# An antibody Fv against a bacterial sensory transduction regulator

The binder covers a surface formed by two helical stretches and their adjoining loops on a sensory transduction regulator from Actinomycetes. This surface mixes charged side chains, hydrophobic patches and exposed backbone. All structures and outcomes here are computed rather than measured, and real binding may differ.

Target sequence: MSTTDTPPVTLDRVTEAVQAVGFIPFVSATGQVAAILPNRTVRIAVPEGHPVQGVADYPRFFDPSHADEIASALRRLNASTYLPKVTSAITDTGSIALHLQHTFNWVVGATDAQVNAEVSQFIMASISMMNQLDIMFPDQWTKEAANA

Starting Fv: VH: EVKLHQSGAELVNPGASVKISCKAPGYIAFFSLSEWVKQRPGHGLEWIGEINSGDGHTNYNEKFKDKATFTADTSSNTAYMQLSSLTSDDSAVYYCAKNFFVYWGQGTTVTVSS VL: DIELTQSPSSMYASLGERVTITCKASQDIFNWLNWFQQKPGKSPKTLIYHSKNLEDGVPSRFSGSGSGQDYSLIISSLEFEDMGIYYCLQGYDLPDTFGGGTKLELK

This is the structural model for those sequences.
């Protein structure tokens, strides 16, 4: 139920939430707010006419010879997690990329406290997921590690 | 060598409850998933279940669903397991682990008196 | 639940001997098998993850092999400090399950 108590969630409100939870926000011309972390970027997209999306791209890429092991590991991680969900895709160069994604349930609006809490949860959960991925997949499975 | 720090040994009466804590040092706190394992003398290792402290998600081994309850406090980087309605079969060493068993606690011995 | 059957349940071996411990899963687990060592009075320690990947700090005499349902832990040349109990664990499907353990004792 969207009311004046739960106003619509805008790009400006998401930007303020990223700041309020302790990150430096970077706002793009395309309606995204990025939080820059060591070796990582977490983004929140506020597209017109669509639900707000949290996304992160995992910075390692993997050799497709390990696709089955990677898929089974992502299945296990998704079974242990409400958010974010992790998926894989084949890049244009034929490597495996991993993507973290969450859709915020703000269609009916949200309070500032809700936006702050849910932005914080998304960022911290995404960091935790990526730290888990660092441990689960050996460097020998990466394209860059395979070239070394 | 780092370890998760678990609460100390417990000697308890049958029918009581016990709550075991598992505290992670700061750099490990970035890993939100905590696993719980039971080890009885001569019975090897049994997975009890897990909790994701970031979102509260839990998975319980069906064998322990009515025995164990997981909670977590992210502000203190501490996960908890409560064991209820204790019997002699619950006497064991209980371990916590994080990052899919990369980091382990030192174990907590629970002894249910006869 | 996925059952893991370890063999042997216990064994004696001499220093320098090649030791093989096996773990058979009740179904394909897609290399989601970890190996742990536990010394008396200590927490388990991860040796091998994803069937054949050596954890940092684990001596190179340890190795893992296998696929599908059949996995092995190999110690190429047994050392005094390798005494203990070895467990396999599958993480492919919930609940996670451990093998029954293999007690390794020196002759």
């Amino acid at each position: 139920m969207s009311t004046t108590d739960t106003p619509p969630v805008t790009l400006d409100r998401v930007t303020e939430a990223v700041q309020a939870v302790g990150f430096i926000p970077f706002v793009s011309a395309t309606g995204q707010v990025a939080a820059i972390l060591p070796n990582r970027t977490v983004r929140i997209a506020v597209p017109e006419g669509h639900p707000v999306q949290g996304v992160a791209d995992y910075p390692r890429f993997f050799d497709p010879s390990h696709a089955d092991e990677i898929a089974s590991a992502l299945r296990r991680l998704n079974a242990s997690t409400y958010l974010p969900k992790v998926t894989s895709a084949i890049t244009d160069t034929g490597s495996i990329a991993l993507h973290l994604q969450h859709t915020f349930n703000w269609v009916v609006g949200a309070t500032d406290a809700q936006v702050n809490a849910e932005v914080s949860q998304f960022i911290m959960a995404s960091i935790s997921m990526m730290n888990q991925l660092d441990i689960m997949f050996p460097d020998q499975w990466t394209k860059e590690a395979a070239n070394a | 060598e780092v370890k998760l720090h678990q609460s100390g040994a417990e000697l308890v009466n049958p029918g009581a409850s016990v709550k075991i804590s598992c505290k992670a040092p700061g750099y490990i706190a970035f890993f939100s998933l905590s696993e719980w394992v039971k080890q009885r003398p001569g019975h090897g290792l049994e997975w009890i279940g897990e909790i994701n402290s970031g979102d509260g998600h839990t998975n319980y081994n069906e064998k322990f669903k009515d025995k164990a309850t997981f909670t977590a406090d992210t502000s203190s980087n501490t996960a908890y397991m409560q064991l209820s309605s204790l019997t002699s079969d619950d006497s064991a060493v209980y371990y916590c682990a994080k990052n899919f068993f990369v980091y382990w606690g030192q174990g907590t011995t629970v002894t249910v008196s006869s | 639940d996925i059952e893991l059957t370890q063999s042997p349940s216990s064994m004696y071996a001499s220093l320098g001997e090649r030791v093989t411990i096996t773990c058979k899963a009740s179904q394909d687990i897609f290399n989601w098998l970890n190996w742990f060592q536990q010394k008396p009075g200590k927490s388990p320690k991860t040796l091998i993850y994803h069937s054949k990947n050596l954890e940092d700090g684990v001596p190179s005499r340890f190795s893992g092999s296998g696929s599908g349902q059949d996995y092995s832990l190999i110690i190429s040349s047994l050392e005094f400090e390798d005494m203990g109990i070895y467990y396999c664990l599958q993480g492919y499907d919930l609940p996670d399950t451990f093998g029954g353990g293999t007690k390794l004792e020196l002759k």

Numbering is sequential along each chain, rather than following an antibody scheme. Binder residues carry the prefix VH or VL, and unprefixed residues belong to the target. Each variant is built on, and compared with, the best design so far, called the incumbent.

## The VH loops along the target's surface

VH H57, in CDR-H2, rests against S80, T81 and Y82. Is predicted binding enhanced by H to I at position 57?

No, it is greatly diminished, and the mutation is dropped. The variant has no reliable placement on the target. A flat, polar ring may suit this partly polar stretch better than a branched hydrocarbon does.

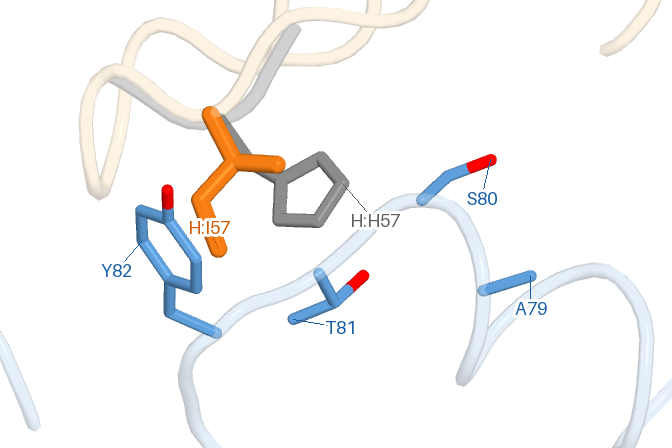
H to I at VH position 57, overlaid on the earlier pose near S80, T81 and Y82, with the old side chain gray, the new one orange and target residues blue. Here and below, any dashes link polar atoms that lie close in one sampled model; some don't hold up in repeat predictions, and the text doesn't count them.

VH F30 touches M124 and hydrogen-bonds through its backbone to S128. The VH G54 backbone bonds to Q121, and VH N59 bonds to the backbone of A79. Would F to Y at position 30, G to N at position 54 and N to R at position 59 together mature predicted affinity?

No, they erode it severely, and the incumbent stays. With no dependable pose and three simultaneous mutations, the cause cannot be assigned.

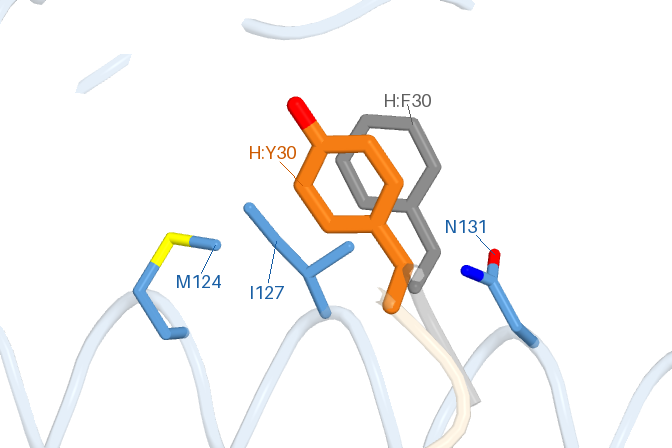
F to Y at VH position 30, with M124, I127 and N131.

## CDR-H3 and the surrounding contacts

VH N99, in CDR-H3, only grazes Q132 and I135. Does N to T at position 99 raise, lower or preserve predicted binding?

It raises it, and this variant becomes the incumbent. VH T99 settles against both residues, while VL W32 gains contact with R76. Threonine's methyl group plausibly suits I135, and its hydroxyl remains compatible with Q132.

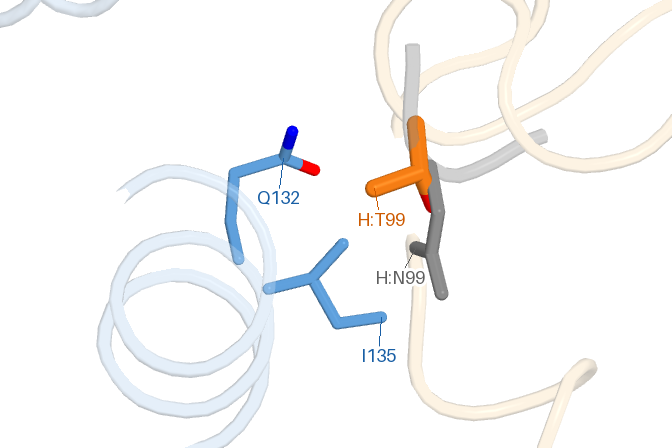
N to T at VH position 99, with Q132 and I135.

VH N52 bonds to the S80 backbone, VL W32 lies across S72, A73, R76 and M136, and the VL G91 backbone bonds to R76. Is modelled binding enhanced by N to H at VH position 52, W to L at VL position 32 and G to E at VL position 91?

No, it is sharply diminished, and all three are discarded. VH H52 leans on T81 and loses the hydrogen bond. VL L32 reaches only S72 and A73, while VL E91 keeps the backbone bond without adding a salt bridge. The lost bond and the reduced coverage are both plausible causes.

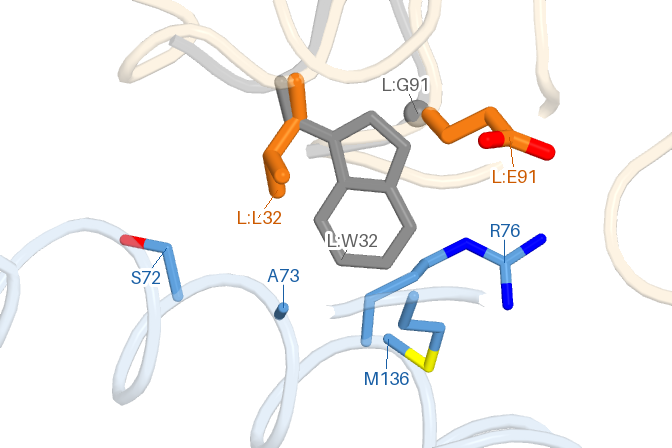
W to L at VL position 32 and G to E at VL position 91, with S72, A73, R76 and M136.

VH N59 hydrogen-bonds to the A79 backbone. Would N to A at position 59, alone, count as affinity-maturing in the prediction?

No, predicted affinity erodes badly, and the asparagine stays. No convincing pose emerges. Alanine cannot make the side-chain bond, which suggests that it helps anchor the binder. Losing it could also explain the earlier result with arginine here.

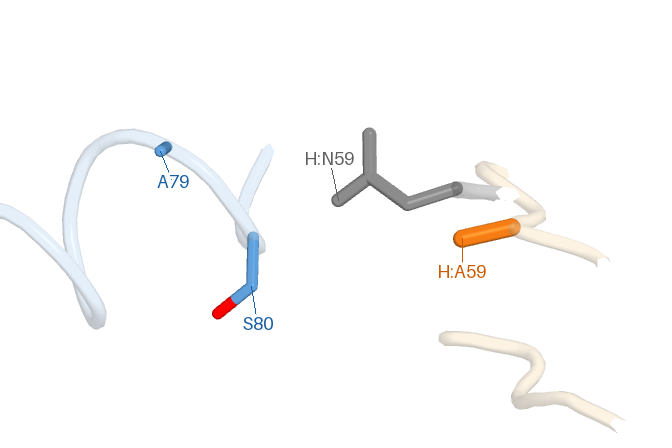
N to A at VH position 59, with A79 and S80.

VH T99 sits against Q132 and I135, the VL G91 backbone bonds to R76, and VL D93 forms a salt bridge with R75. What happens to predicted binding with T to D at VH position 99, G to L at VL position 91 and D to E at VL position 93?

It is roughly preserved, so the incumbent stands. All three new residues merely brush their former partners, and VL W32 loses R76. VH F31 shifts from N131 and I135 to L77, S128 and M129, a rearrangement that may offset the losses.

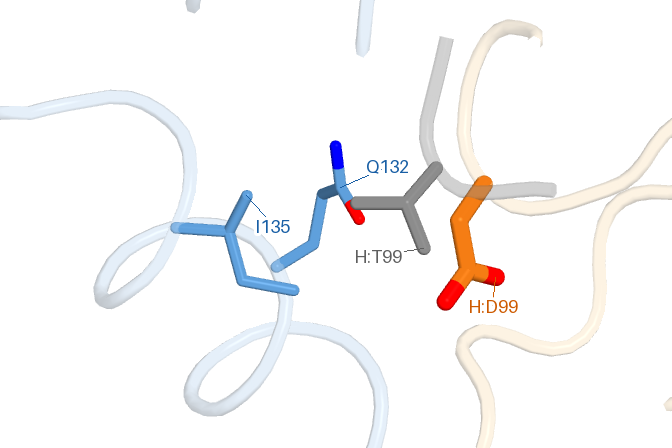
T to D at VH position 99, with Q132 and I135.

VH D55 bonds to the backbone of Y82 and L83 and touches Y82. VH T99 contacts Q132 and I135, and VL F30 skims D68, E69 and S72. Is expected binding enhanced by D to P at VH position 55, T to W at VH position 99 and F to Y at VL position 30?

No, it is greatly diminished, and none is kept. The pose is too uncertain to interpret. Proline removes a hydrogen-bonding side chain and tryptophan may crowd the helix, but neither effect is isolated.

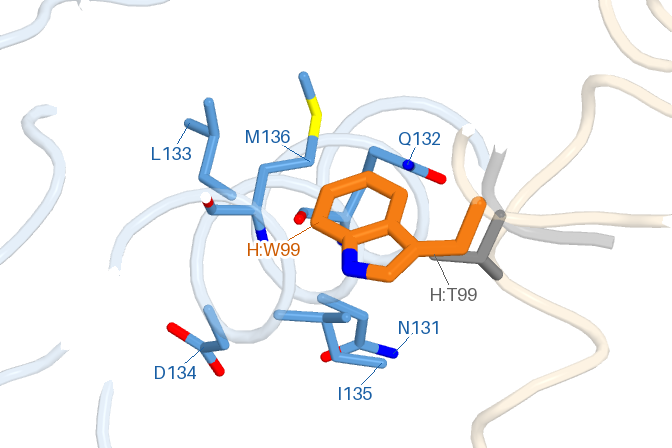
T to W at VH position 99, overlaid on the earlier pose beside target residues N131 through M136.

## CDR-H2 and CDR-H1

VH D55 still holds the backbone of Y82 and L83. Would D to L at position 55, alone, mature predicted affinity?

No, it erodes it steeply, and the aspartate stays. Again the binder has no trustworthy placement. Exposed backbone NH groups favor an acceptor such as a carboxylate, which neither leucine nor proline supplies, so this is the likely loss.

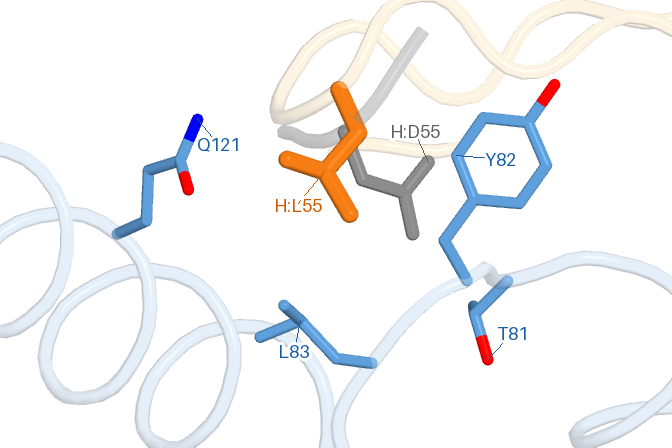
D to L at VH position 55, with T81, Y82, L83 and Q121.

VH G54 meets the target through a backbone bond to Q121. Does G to L at position 54 raise, lower or preserve modelled binding?

It raises it, giving a new incumbent. VH L54 keeps that bond and adds contact with M124 and A125, although VH N52 loses its bond to S80. Leucine probably covers a hydrophobic patch that glycine leaves open and that the asparagine tried earlier would suit less well.

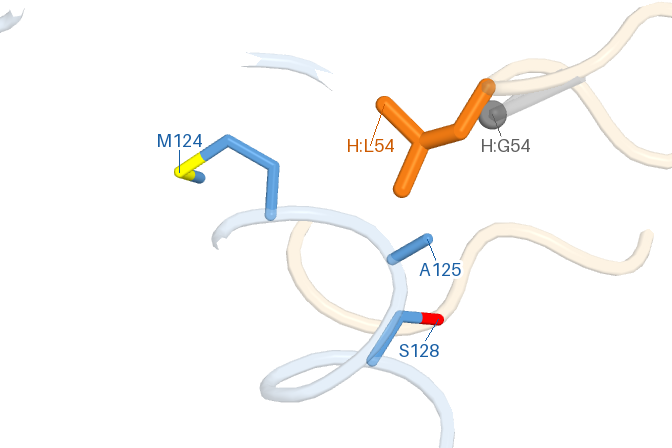
G to L at VH position 54, with M124, A125 and S128.

VH F30 now contributes just its backbone bond to S128. Is predicted binding enhanced by F to Y at position 30 alone?

No, it is essentially unaltered, and phenylalanine is retained. The bond persists and the added hydroxyl finds no partner. This hints that the tyrosine is not what undermines the earlier triple variant, though the background differs.

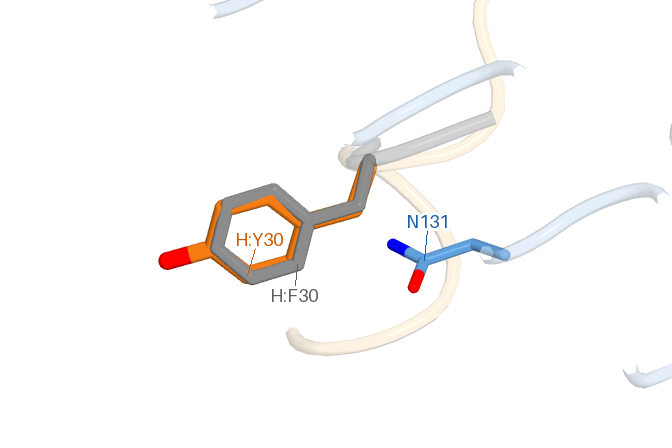
F to Y at VH position 30, with N131.

## Around the target's arginines

VH L54 contacts Q121, M124 and A125. VL W32 spans S72, A73, R76 and M136, and the VL G91 backbone bonds to R76. Would L to I at VH position 54, W to F at VL position 32 and G to L at VL position 91 be predicted to mature affinity?

Yes, they mature it, and all three pass into the incumbent. VH I54 and VL F32 keep their predecessors' contacts, while VL L91 only grazes R76. VH N52 regains its bond to S80, and VH T99 trades packing against Q132 for a hydrogen bond. A subtle reseating may be responsible, but no single mutation can be credited.

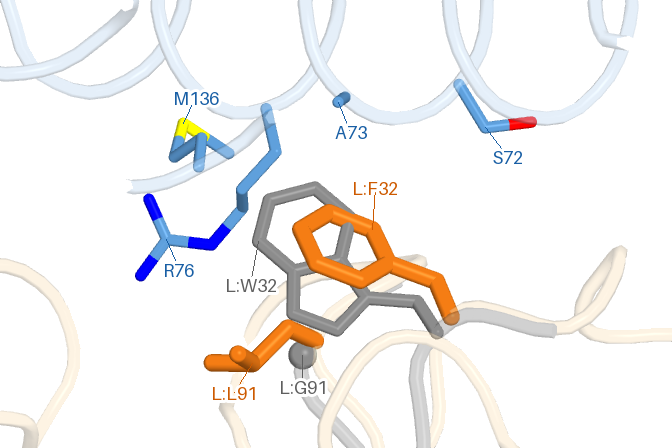
W to F at VL position 32 and G to L at VL position 91, with S72, A73, R76 and M136.

VH E50 forms a salt bridge with R76 and a hydrogen bond with S80. Does E to W at position 50 raise, lower or preserve expected binding?

It lowers it drastically, so the glutamate stays. Tryptophan touches both residues but makes neither polar interaction. VH N59 loses A79 and VH D55 loses its bond to L83, despite new bonds from CDR-H2 to T81. The bulky, neutral ring apparently removes a charge partner and displaces its neighbors.

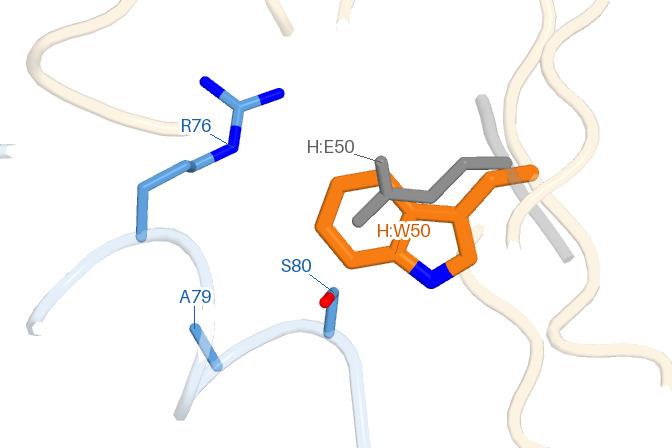
E to W at VH position 50, with R76, A79 and S80.

VH S32 bonds to S128 through backbone and side chain, VH H57 lies along S80, T81 and Y82, and VL L94 touches R76. Is modelled binding enhanced by S to L at VH position 32, H to N at VH position 57 and L to I at VL position 94?

No, it is diminished, and the incumbent remains. VH L32 swaps its bonds for contact with S128 and M129. VH N57 bonds to S80 and Y82 but leaves T81, and VL I94 keeps R76. Elsewhere, VH I54 loses M124, and VH F31 and VH T99 lose interactions with Q132. These losses may outweigh the new bonds.

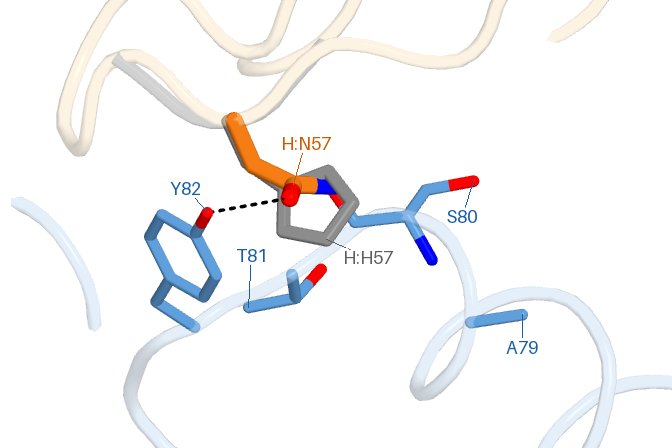
H to N at VH position 57, with A79, S80, T81 and Y82.

VH S32 bonds to S128, VH L33 touches S80, and VL D93 pairs with R75. Would S to P at VH position 32, L to I at VH position 33 and D to Q at VL position 93 mature predicted affinity?

No, it stays about flat, and none is adopted. VH P32 rests on S128 without bonding, VH I33 keeps S80, and VL Q93 hardly reaches R75. The VH T99 bond to Q132 and the VL F32 contact with M136 also disappear. A new salt bridge from VH E35 to R76 may compensate.

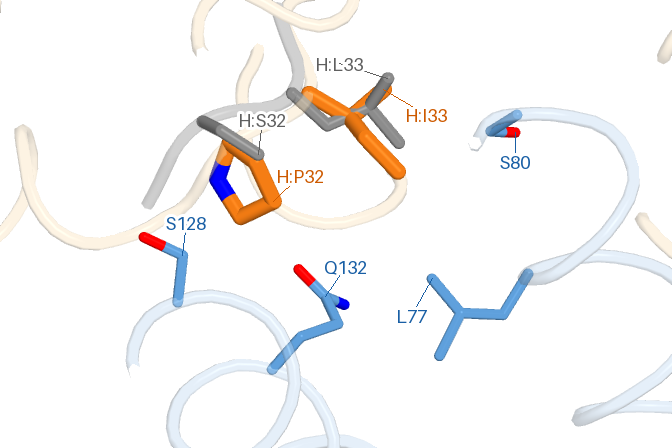
S to P at VH position 32 and L to I at VH position 33, with L77, S80, S128 and Q132.

## The VL framework

VL Y49, a framework residue, lies against P138. Does Y to A at position 49 raise, lower or preserve predicted binding?

It approximately preserves it, and the incumbent keeps tyrosine. Alanine makes no lasting target contact, and the bonds from VH N52 to S80 and VH T99 to Q132 lapse. These interactions seem to contribute little here.

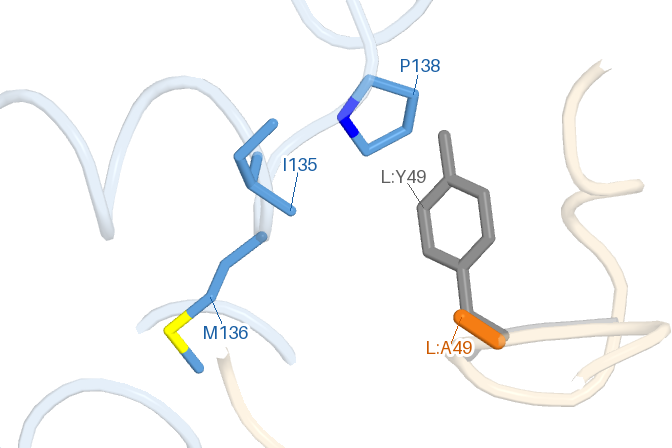
Y to A at VL position 49, with I135, M136 and P138.

## What the target wants

The best design carries VH I54, VH T99, VL F32 and VL L91. It has a confidently modelled interface and is predicted to bind far better than the start.

Final Fv: VH: EVKLHQSGAELVNPGASVKISCKAPGYIAFFSLSEWVKQRPGHGLEWIGEINSIDGHTNYNEKFKDKATFTADTSSNTAYMQLSSLTSDDSAVYYCAKTFFVYWGQGTTVTVSS VL: DIELTQSPSSMYASLGERVTITCKASQDIFNFLNWFQQKPGKSPKTLIYHSKNLEDGVPSRFSGSGSGQDYSLIISSLEFEDMGIYYCLQLYDLPDTFGGGTKLELK

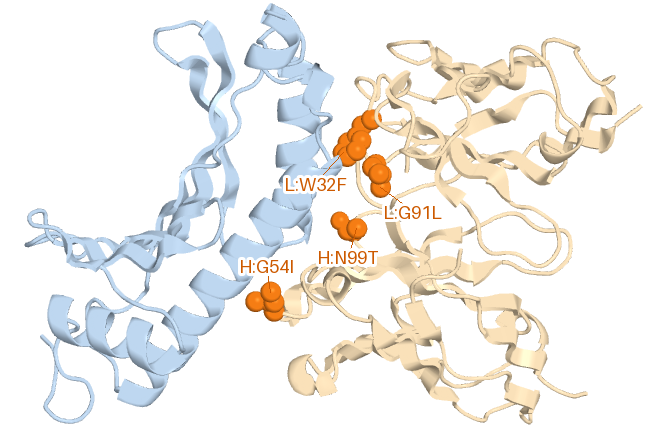
The whole final complex, with the target pale blue, the binder pale orange and side chains that differ from the start as orange spheres.

The predictions favor a polar core in CDR-H2: glutamate at VH position 50 for R76 and S80, aspartate at VH position 55 for the Y82 and L83 backbone, and asparagine at VH position 59 for the A79 backbone. Histidine is preferred at VH position 57. VL D96 also pairs with R76, though it goes untested.

Around this core, they favor a branched hydrophobe at VH position 54 over M124 and A125, and threonine at VH position 99 beside Q132 and I135. An aromatic ring at VL position 32 appears useful for reaching R76 and M136. VH position 30 and VL position 49 look tolerant, as do VL positions 91 and 93 in the combinations tried.

Above all, the predictions argue against nonpolar replacements at VH positions 50, 55, 57 and 59. Added hydrophobic bulk is favored where it covers an open hydrophobic patch, and disfavored where it displaces one of these polar anchors.